Side-chain chemistry at the interface of a minibinder and Immunity protein 30

A charged protein surface is already well served by water, so a binder must compensate for the hydration it displaces. The site on Pseudomonas Immunity protein 30 posed this problem with a largely helical surface, on which many carboxylates lay among aromatic and aliphatic side chains.

Target sequence: MNRTEEELREEVANLGDYDAAAEALRQLKHLNKAVAEHLAVDILRSNKGDEYFQASAFETLYSMNFHKGIELIRNPPECLNTATLSTMIECITEDSGIAMDRPEVLEAAKILKEIIRHLDAEKNLRMKGTIDWFLETYPNIRAFQQHR

Starting binder, 94 residues: MEKLKEEIEEELKQFNKKDREELEKKADEFFDVLEKVRSGNSTEELDERLKRTAKDFASALRHARYKGLREYAEVVVSILRKIGLLYMLVMENK

Here is the predicted structure of the unmutated complex.
């Protein structure tokens, strides 16, 4: 039996099981996209749940509404955790590598590069693989936009 | 290209059995479409399917990481990078 929109919203709000809440949010995006978008933004702006739940909410939001995902990169939550930041970087790096033809990707990449430049050593080391992949890809993102 | 696929398949062994089954299914779907595009059967529809299967595989990898806390952090990024490399290799040569 498929869960109703109301049941899914209640599961997203129930922070006793972050994996179930994240799955409910992903199911909700297929049932009522606008509600799922609102909940994802609220999770991120209000720092609900743990960092992995918040990172999952960003991935779900980015998949539903590219422009709202980009806006969160432009104006990130005040307490941006490393799991969510890593996911932001991964999503932008992937889209540039999978040939997404959107100038917003270059804009977001420039912002993320500046955020990375200011990371302390502990966070840089913790995110090393993601950062290395992003920096390896970044020259191609610039080249792609310049040759359009 | 075969080297990158083999590396991904070996890295997927680092996941527990439950996650690995789903990830191998997503990987196979991506590899199947990769081969179709590489063999010159590319169409606009098939190119979009390649993007979709790549994104589905990437999403499944990230979901396994979120459930495993930080347990899979390095292997997930390693595979995500190789998905991108495979995509670029195929699209450069079509």
């Amino acid at each position: 039996m498929n869960r109703t929109e109301e049941e899914l919203r209640e599961e997203v709000a129930n922070l006793g099981d972050y994996d179930a809440a994240a799955e409910a949010l992903r199911q909700l995006k297929h049932l009522n996209k606008a509600v799922a978008e609102h909940l994802a933004v609220d999770i991120l702006r209000s720092n609900k749940g743990d960092e992995y739940f918040q990172a999952s909410a960003f991935e779900t939001l980015y998949s539903m509404n590219f422009h709202k995902g980009i806006e969160l990169i432009r104006n990130p939550p005040e307490c941006l955790n490393t799991a969510t930041l890593s996911t932001m970087i991964e999503c932008i790096t992937e889209d540039s590598g999978i040939a997404m033809d959107r100038p917003e990707v270059l804009e977001a990449a420039k912002i993320l590069k500046e955020i990375i430049r200011h990371l302390d050593a502990e966070k840089n080391l913790r995110m090393k693989g993601t950062i290395d992949w992003f920096l390896e890809t970044y020259p191609n993102i610039r080249a792609f936009q310049q040759h359009r | 290209m075969e080297k990158l696929k083999e590396e991904i398949e070996e890295e997927l062994k680092q996941f527990n059995k439950k996650d690995r089954e789903e990830l191998e299914k997503k990987a196979d779907e991506f590899f199947d479409v990769l081969e179709k595009v590489r063999s010159g059967n590319s169409t606009e529809e098939l190119d979009e399917r390649l993007k979709r299967t790549a994104k589905d595989f990437a999403s499944a990898l990230r979901h396994a990481r979120y459930k495993g806390l930080r347990e899979y952090a390095e292997v997930v990024v390693s595979i995500l990078r190789k998905i991108g490399l495979l995509y670029m290799l195929v699209m450069e040569n079509k």

All structures and outcomes below were computed, not measured in an assay. Each mutant was made by editing the running best binder, initially the starting design, and was compared with it.

1. In p.Lys55His/p.Arg62Ser, helix 3 of the binder lost Lys55, which had formed a salt bridge with target Asp95, and Arg62, which had paired with target Glu59, Glu90 and Glu94. The edits appeared to leave predicted affinity far lower. The mutant could not be placed reliably on the target. Lost charge pairing was a likely cause, although the edits were not separated.

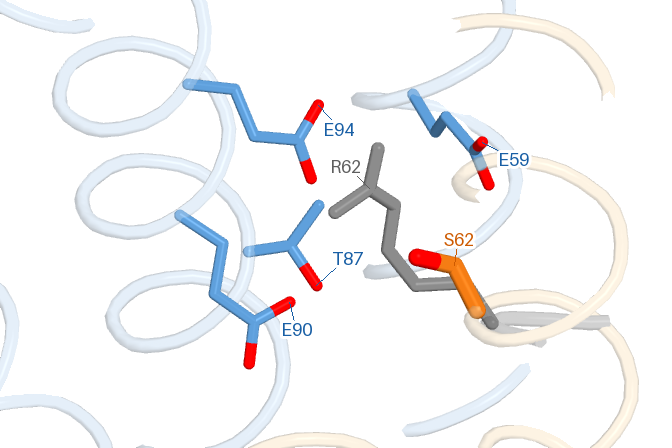
The p.Arg62Ser edit laid onto the earlier pose, with the old side chain gray, the new one orange, and target Glu59, Thr87, Glu90 and Glu94 blue. Only one of the repeated predictions is pictured each time, with dashes for its possible hydrogen bonds; a bond that most other predictions lack is treated as absent in the text.

2. The edit p.Leu69Arg replaced a loop leucine that had rested against target Tyr52. As a result, predicted affinity increased. Arginine kept that contact and added salt bridges to target Asp19 and Asp50, probably because its long chain could lie against the ring while delivering a positive charge to the carboxylates. This mutant became the running best.

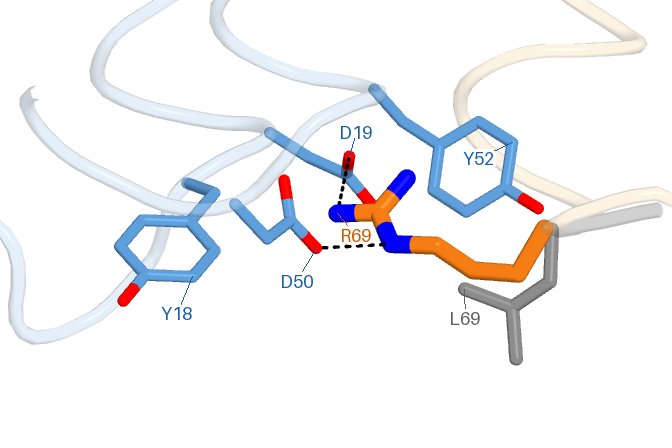
The p.Leu69Arg edit with target Tyr18, Asp19, Asp50 and Tyr52.

3. In p.Lys67Arg/p.Arg70Gly, the original lysine had touched target Asp19, while the loop arginine had lain against target Tyr52, close to target Arg126. This mutant was predicted to bind more tightly. Binder Arg67 still touched Asp19, although near the like charge of target Arg26, and Gly70 only grazed Tyr52. Binder His63 exchanged its hydrogen bond to target Glu59 for packing, and gained hydrogen bonds to target Arg26 and Ser56. Relief of repulsion from Arg126 may have helped, but neither edit could be credited alone. Both were carried forward.

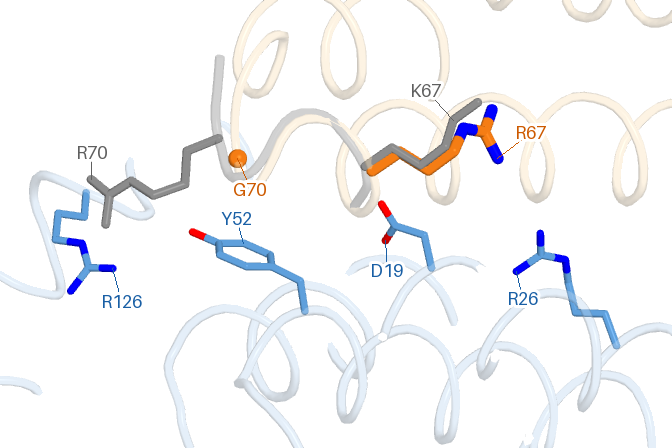
The p.Lys67Arg/p.Arg70Gly edits with target Asp19, Arg26, Tyr52 and Arg126.

4. The edit p.Leu80Tyr enlarged a helix 4 residue seated against target Glu90 and Trp133. It was instructive because it impaired predicted binding. Tyrosine kept those contacts and hydrogen-bonded to Glu90, but binder His63 traded its bonds to target Arg26 and Ser56 for bonding to Glu59. The bulkier ring may have disturbed the fit elsewhere.

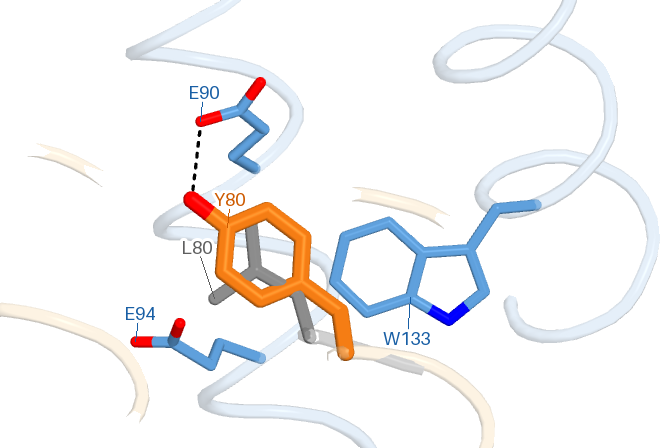
The p.Leu80Tyr edit with target Glu90, Glu94 and Trp133.

5. The edit p.Arg67Tyr replaced the arginine lying against target Asp19 and near target Arg26. Modelled binding held steady versus the running best. Tyrosine still touched Asp19 and hydrogen-bonded to target Glu23, while binder His63 lost its bond to Arg26. Gains and losses may have cancelled, and arginine was retained.

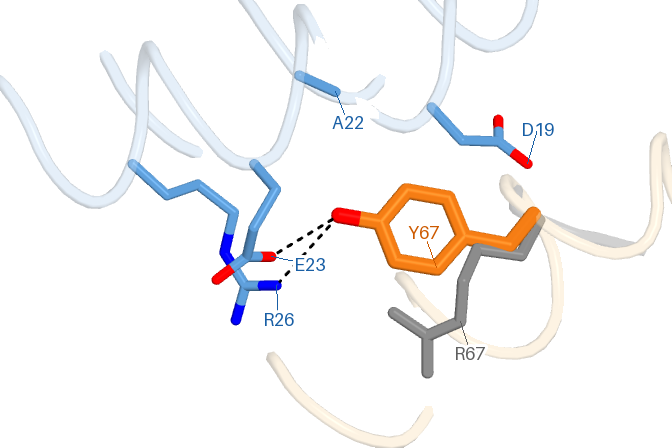
The p.Arg67Tyr edit with target Asp19, Ala22, Glu23 and Arg26.

6. In p.Arg81Phe, the original helix 4 arginine had leaned on target Trp133 and paired with target Glu136. The edit seemed to leave predicted affinity about where it was. Phenylalanine preserved only the tryptophan contact, suggesting that the salt bridge was dispensable.

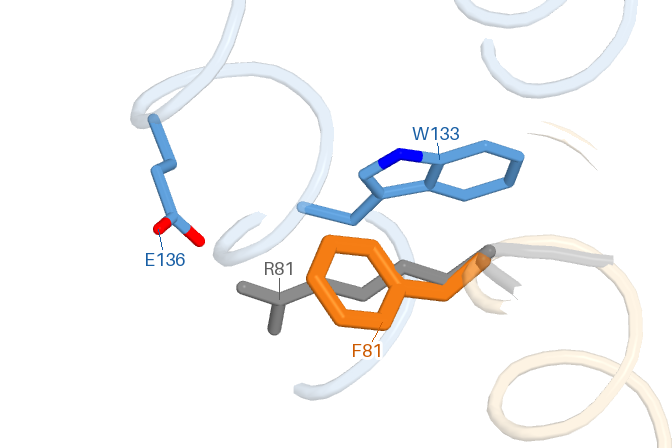
The p.Arg81Phe edit with target Trp133 and Glu136.

7. The edit p.Lys51Leu changed a helix 3 lysine that had touched target Ile98. Following the substitution, computed affinity held. Leucine made the same contact, which presumably needed only hydrocarbon and no charge.

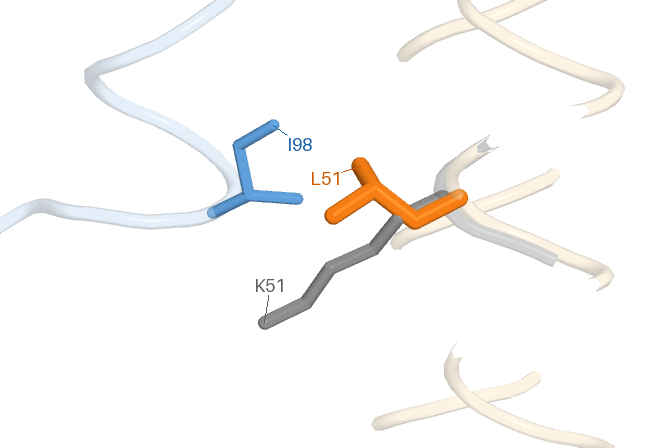
The p.Lys51Leu edit with target Ile98.

8. In p.Lys51Tyr/p.Leu80Tyr, tyrosines replaced the lysine beside target Ile98 and the leucine against target Glu90 and Trp133. This mutant was predicted to bind more loosely. Binder Tyr51 reached target Ile98 and Ala99, while the Tyr80 contacts and the His63 rearrangement repeated those of mutant 4. That resemblance pointed to Tyr80 as the likely cause.

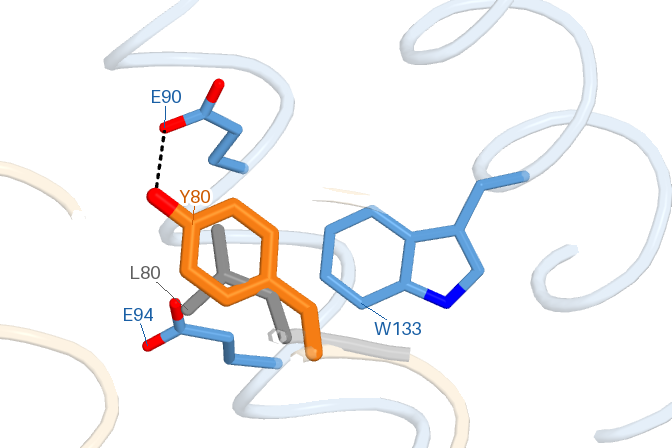
The p.Leu80Tyr edit of this mutant with target Glu90, Glu94 and Trp133.

9. In p.Tyr66Ile/p.Arg69Val, the original tyrosine had nestled against target Tyr52, Ala55 and Ser56 and hydrogen-bonded to Thr87. The arginine had bridged target Asp19 and Asp50 and met Tyr52 through packing and a backbone hydrogen bond. The pair merited attention because it severely impaired predicted binding. Isoleucine touched only Tyr52 and Ser56, valine merely rested on Tyr52, and binder His63 lost contacts with target Ser56 and Glu59. These short, branched side chains probably lacked both the reach and the polar groups required.

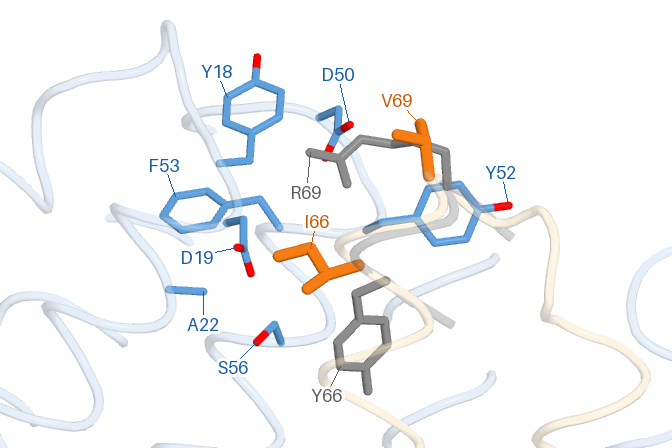
The p.Tyr66Ile/p.Arg69Val edits with target residues including Asp19, Asp50, Tyr52 and Ser56.

10. The edits p.Tyr66Phe/p.Arg69Leu again replaced the tyrosine bonded to target Thr87 and the arginine paired with target Asp19 and Asp50. Modelled binding deteriorated versus the running best, though less than in mutant 9. The packing at both positions and the backbone bond survived, but the Thr87 bond and the salt bridges did not. Because leucine reversed the edit of mutant 2, it might alone have explained the decline, leaving the value of the tyrosine hydroxyl uncertain.

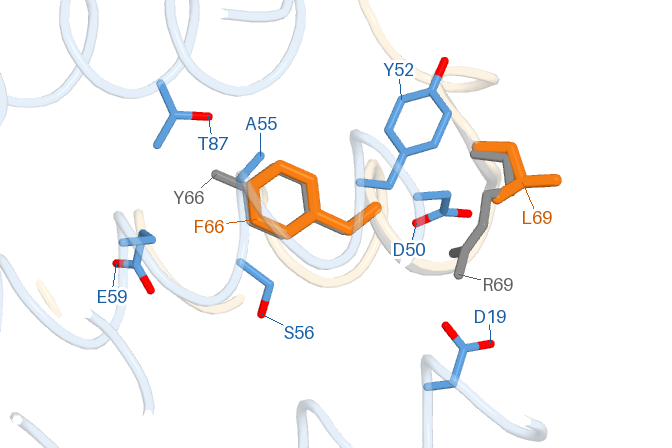
The p.Tyr66Phe/p.Arg69Leu edits with target residues including Asp19, Asp50, Tyr52 and Thr87.

11. The edit p.Arg62Asp reversed the charge of the residue paired with target Glu59, Glu90 and Glu94. It appeared to leave predicted affinity lower. Aspartate now faced those carboxylates, making repulsion and lost salt bridges the likely explanation. Binder His63 also lost its bond to target Ser56, and binder Leu80 its contact with Glu90.

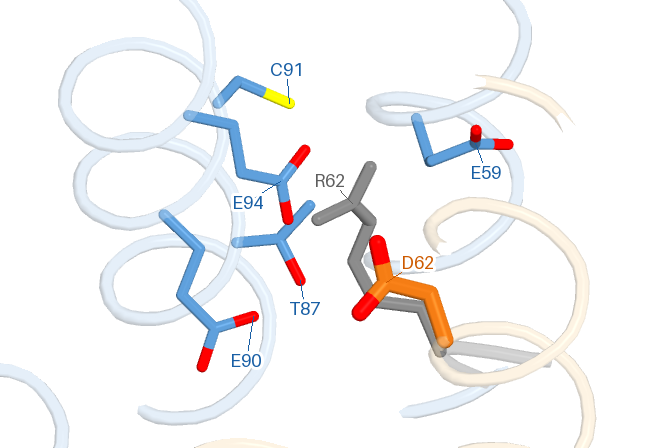
The p.Arg62Asp edit with target Glu59, Thr87, Glu90, Cys91 and Glu94.

12. In p.Lys55Arg/p.Arg81His, the original lysine had paired with target Asp95, and the arginine had engaged target Trp133 and Glu136. With these edits, computed affinity held. Binder Arg55 maintained the salt bridge, whereas His81 kept only the tryptophan contact, again suggesting that pairing with Glu136 added little.

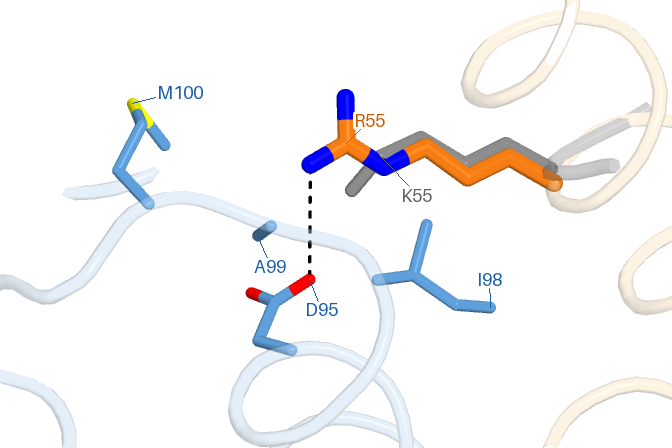
The p.Lys55Arg edit with target Asp95, Ile98, Ala99 and Met100.

13. The edit p.Arg65Ser shortened a helix 3 residue that had formed a salt bridge with target Glu90. This mutant was predicted to bind much like the running best. Serine made no lasting contact, but binder Arg62 settled against Glu90 and binder Val77 against target Thr130, perhaps compensating.

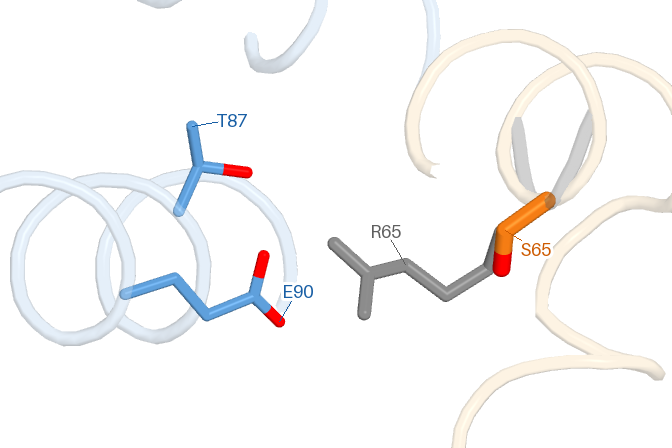
The p.Arg65Ser edit with target Thr87 and Glu90.

14. The edit p.Ala54Lys added a charge at a helix 3 position that had made no persistent target contact. It was of interest because it left predicted binding essentially unmoved. The lysine only brushed target Glu94, while binder Lys51 lost its contact with target Ile98 and binder Lys55 its salt bridge with target Asp95. Those interactions were therefore probably not essential.

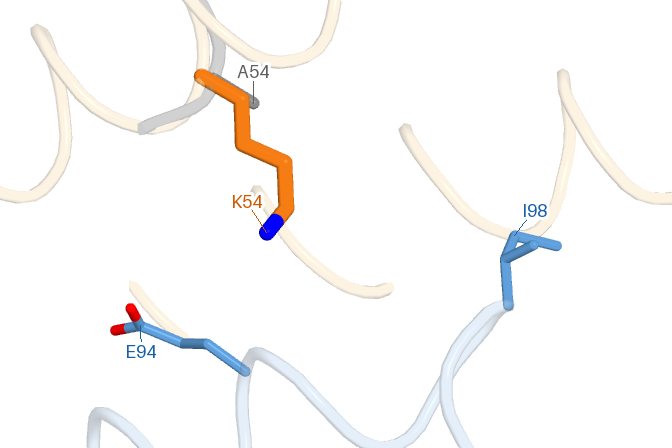
The p.Ala54Lys edit with target Glu94 and Ile98.

15. The edit p.Tyr87Val removed a helix 4 ring that had rested on target Ile98. Modelled binding held steady versus the running best. Valine made no stable contact with the target, implying that the ring had contributed little.

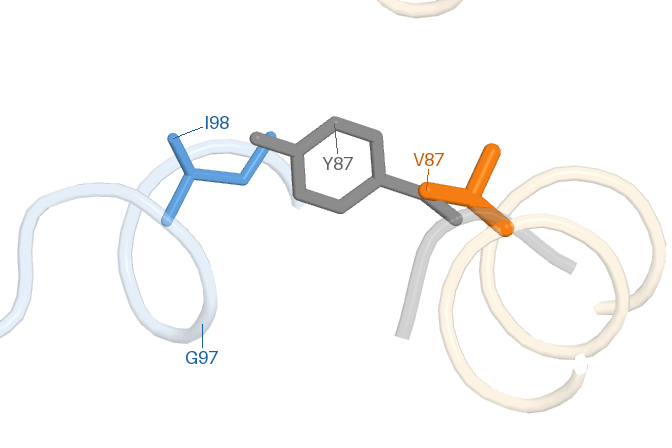
The p.Tyr87Val edit with target Gly97 and Ile98.

The best design overall was mutant 3, which carried p.Lys67Arg/p.Leu69Arg/p.Arg70Gly relative to the start. Its predicted binding was far better than that of the starting design, and its interface was modelled with confidence.

Final sequence: MEKLKEEIEEELKQFNKKDREELEKKADEFFDVLEKVRSGNSTEELDERLKRTAKDFASALRHARYRGRGEYAEVVVSILRKIGLLYMLVMENK

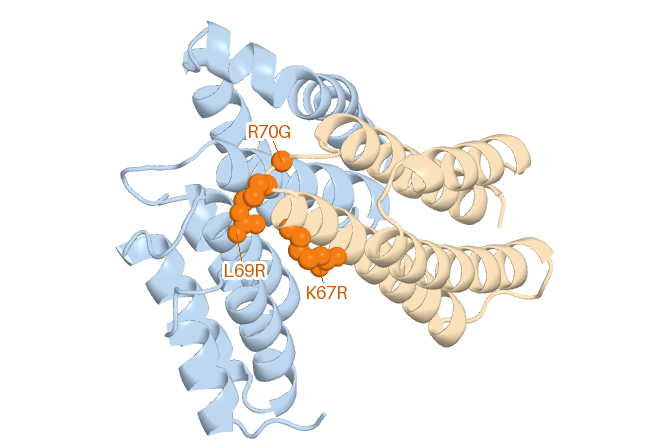
The final complex, with the target pale blue, the binder pale orange and side chains differing from the start shown as orange spheres.

Taken together, the predictions favored positive charge placed where target carboxylates clustered: binder Arg62 against Glu59, Glu90 and Glu94, and binder Arg69 against Asp19 and Asp50. They also favored a compact leucine at position 80 beside target Trp133, and Arg67 together with Gly70, although tyrosine served about equally at 67. An aromatic residue at 66 seemed preferable but was never tested alone, and binder His63, bonded to target Arg26 and Ser56, was never edited. Binder positions 51, 54, 65, 81 and 87 tolerated substitution, and 55 accepted arginine. The changes predicted to weaken binding, and so best avoided, were an acid at 62, tyrosine at 80, an aliphatic residue in place of Arg69, and the joint loss of positive charge at 55 and 62.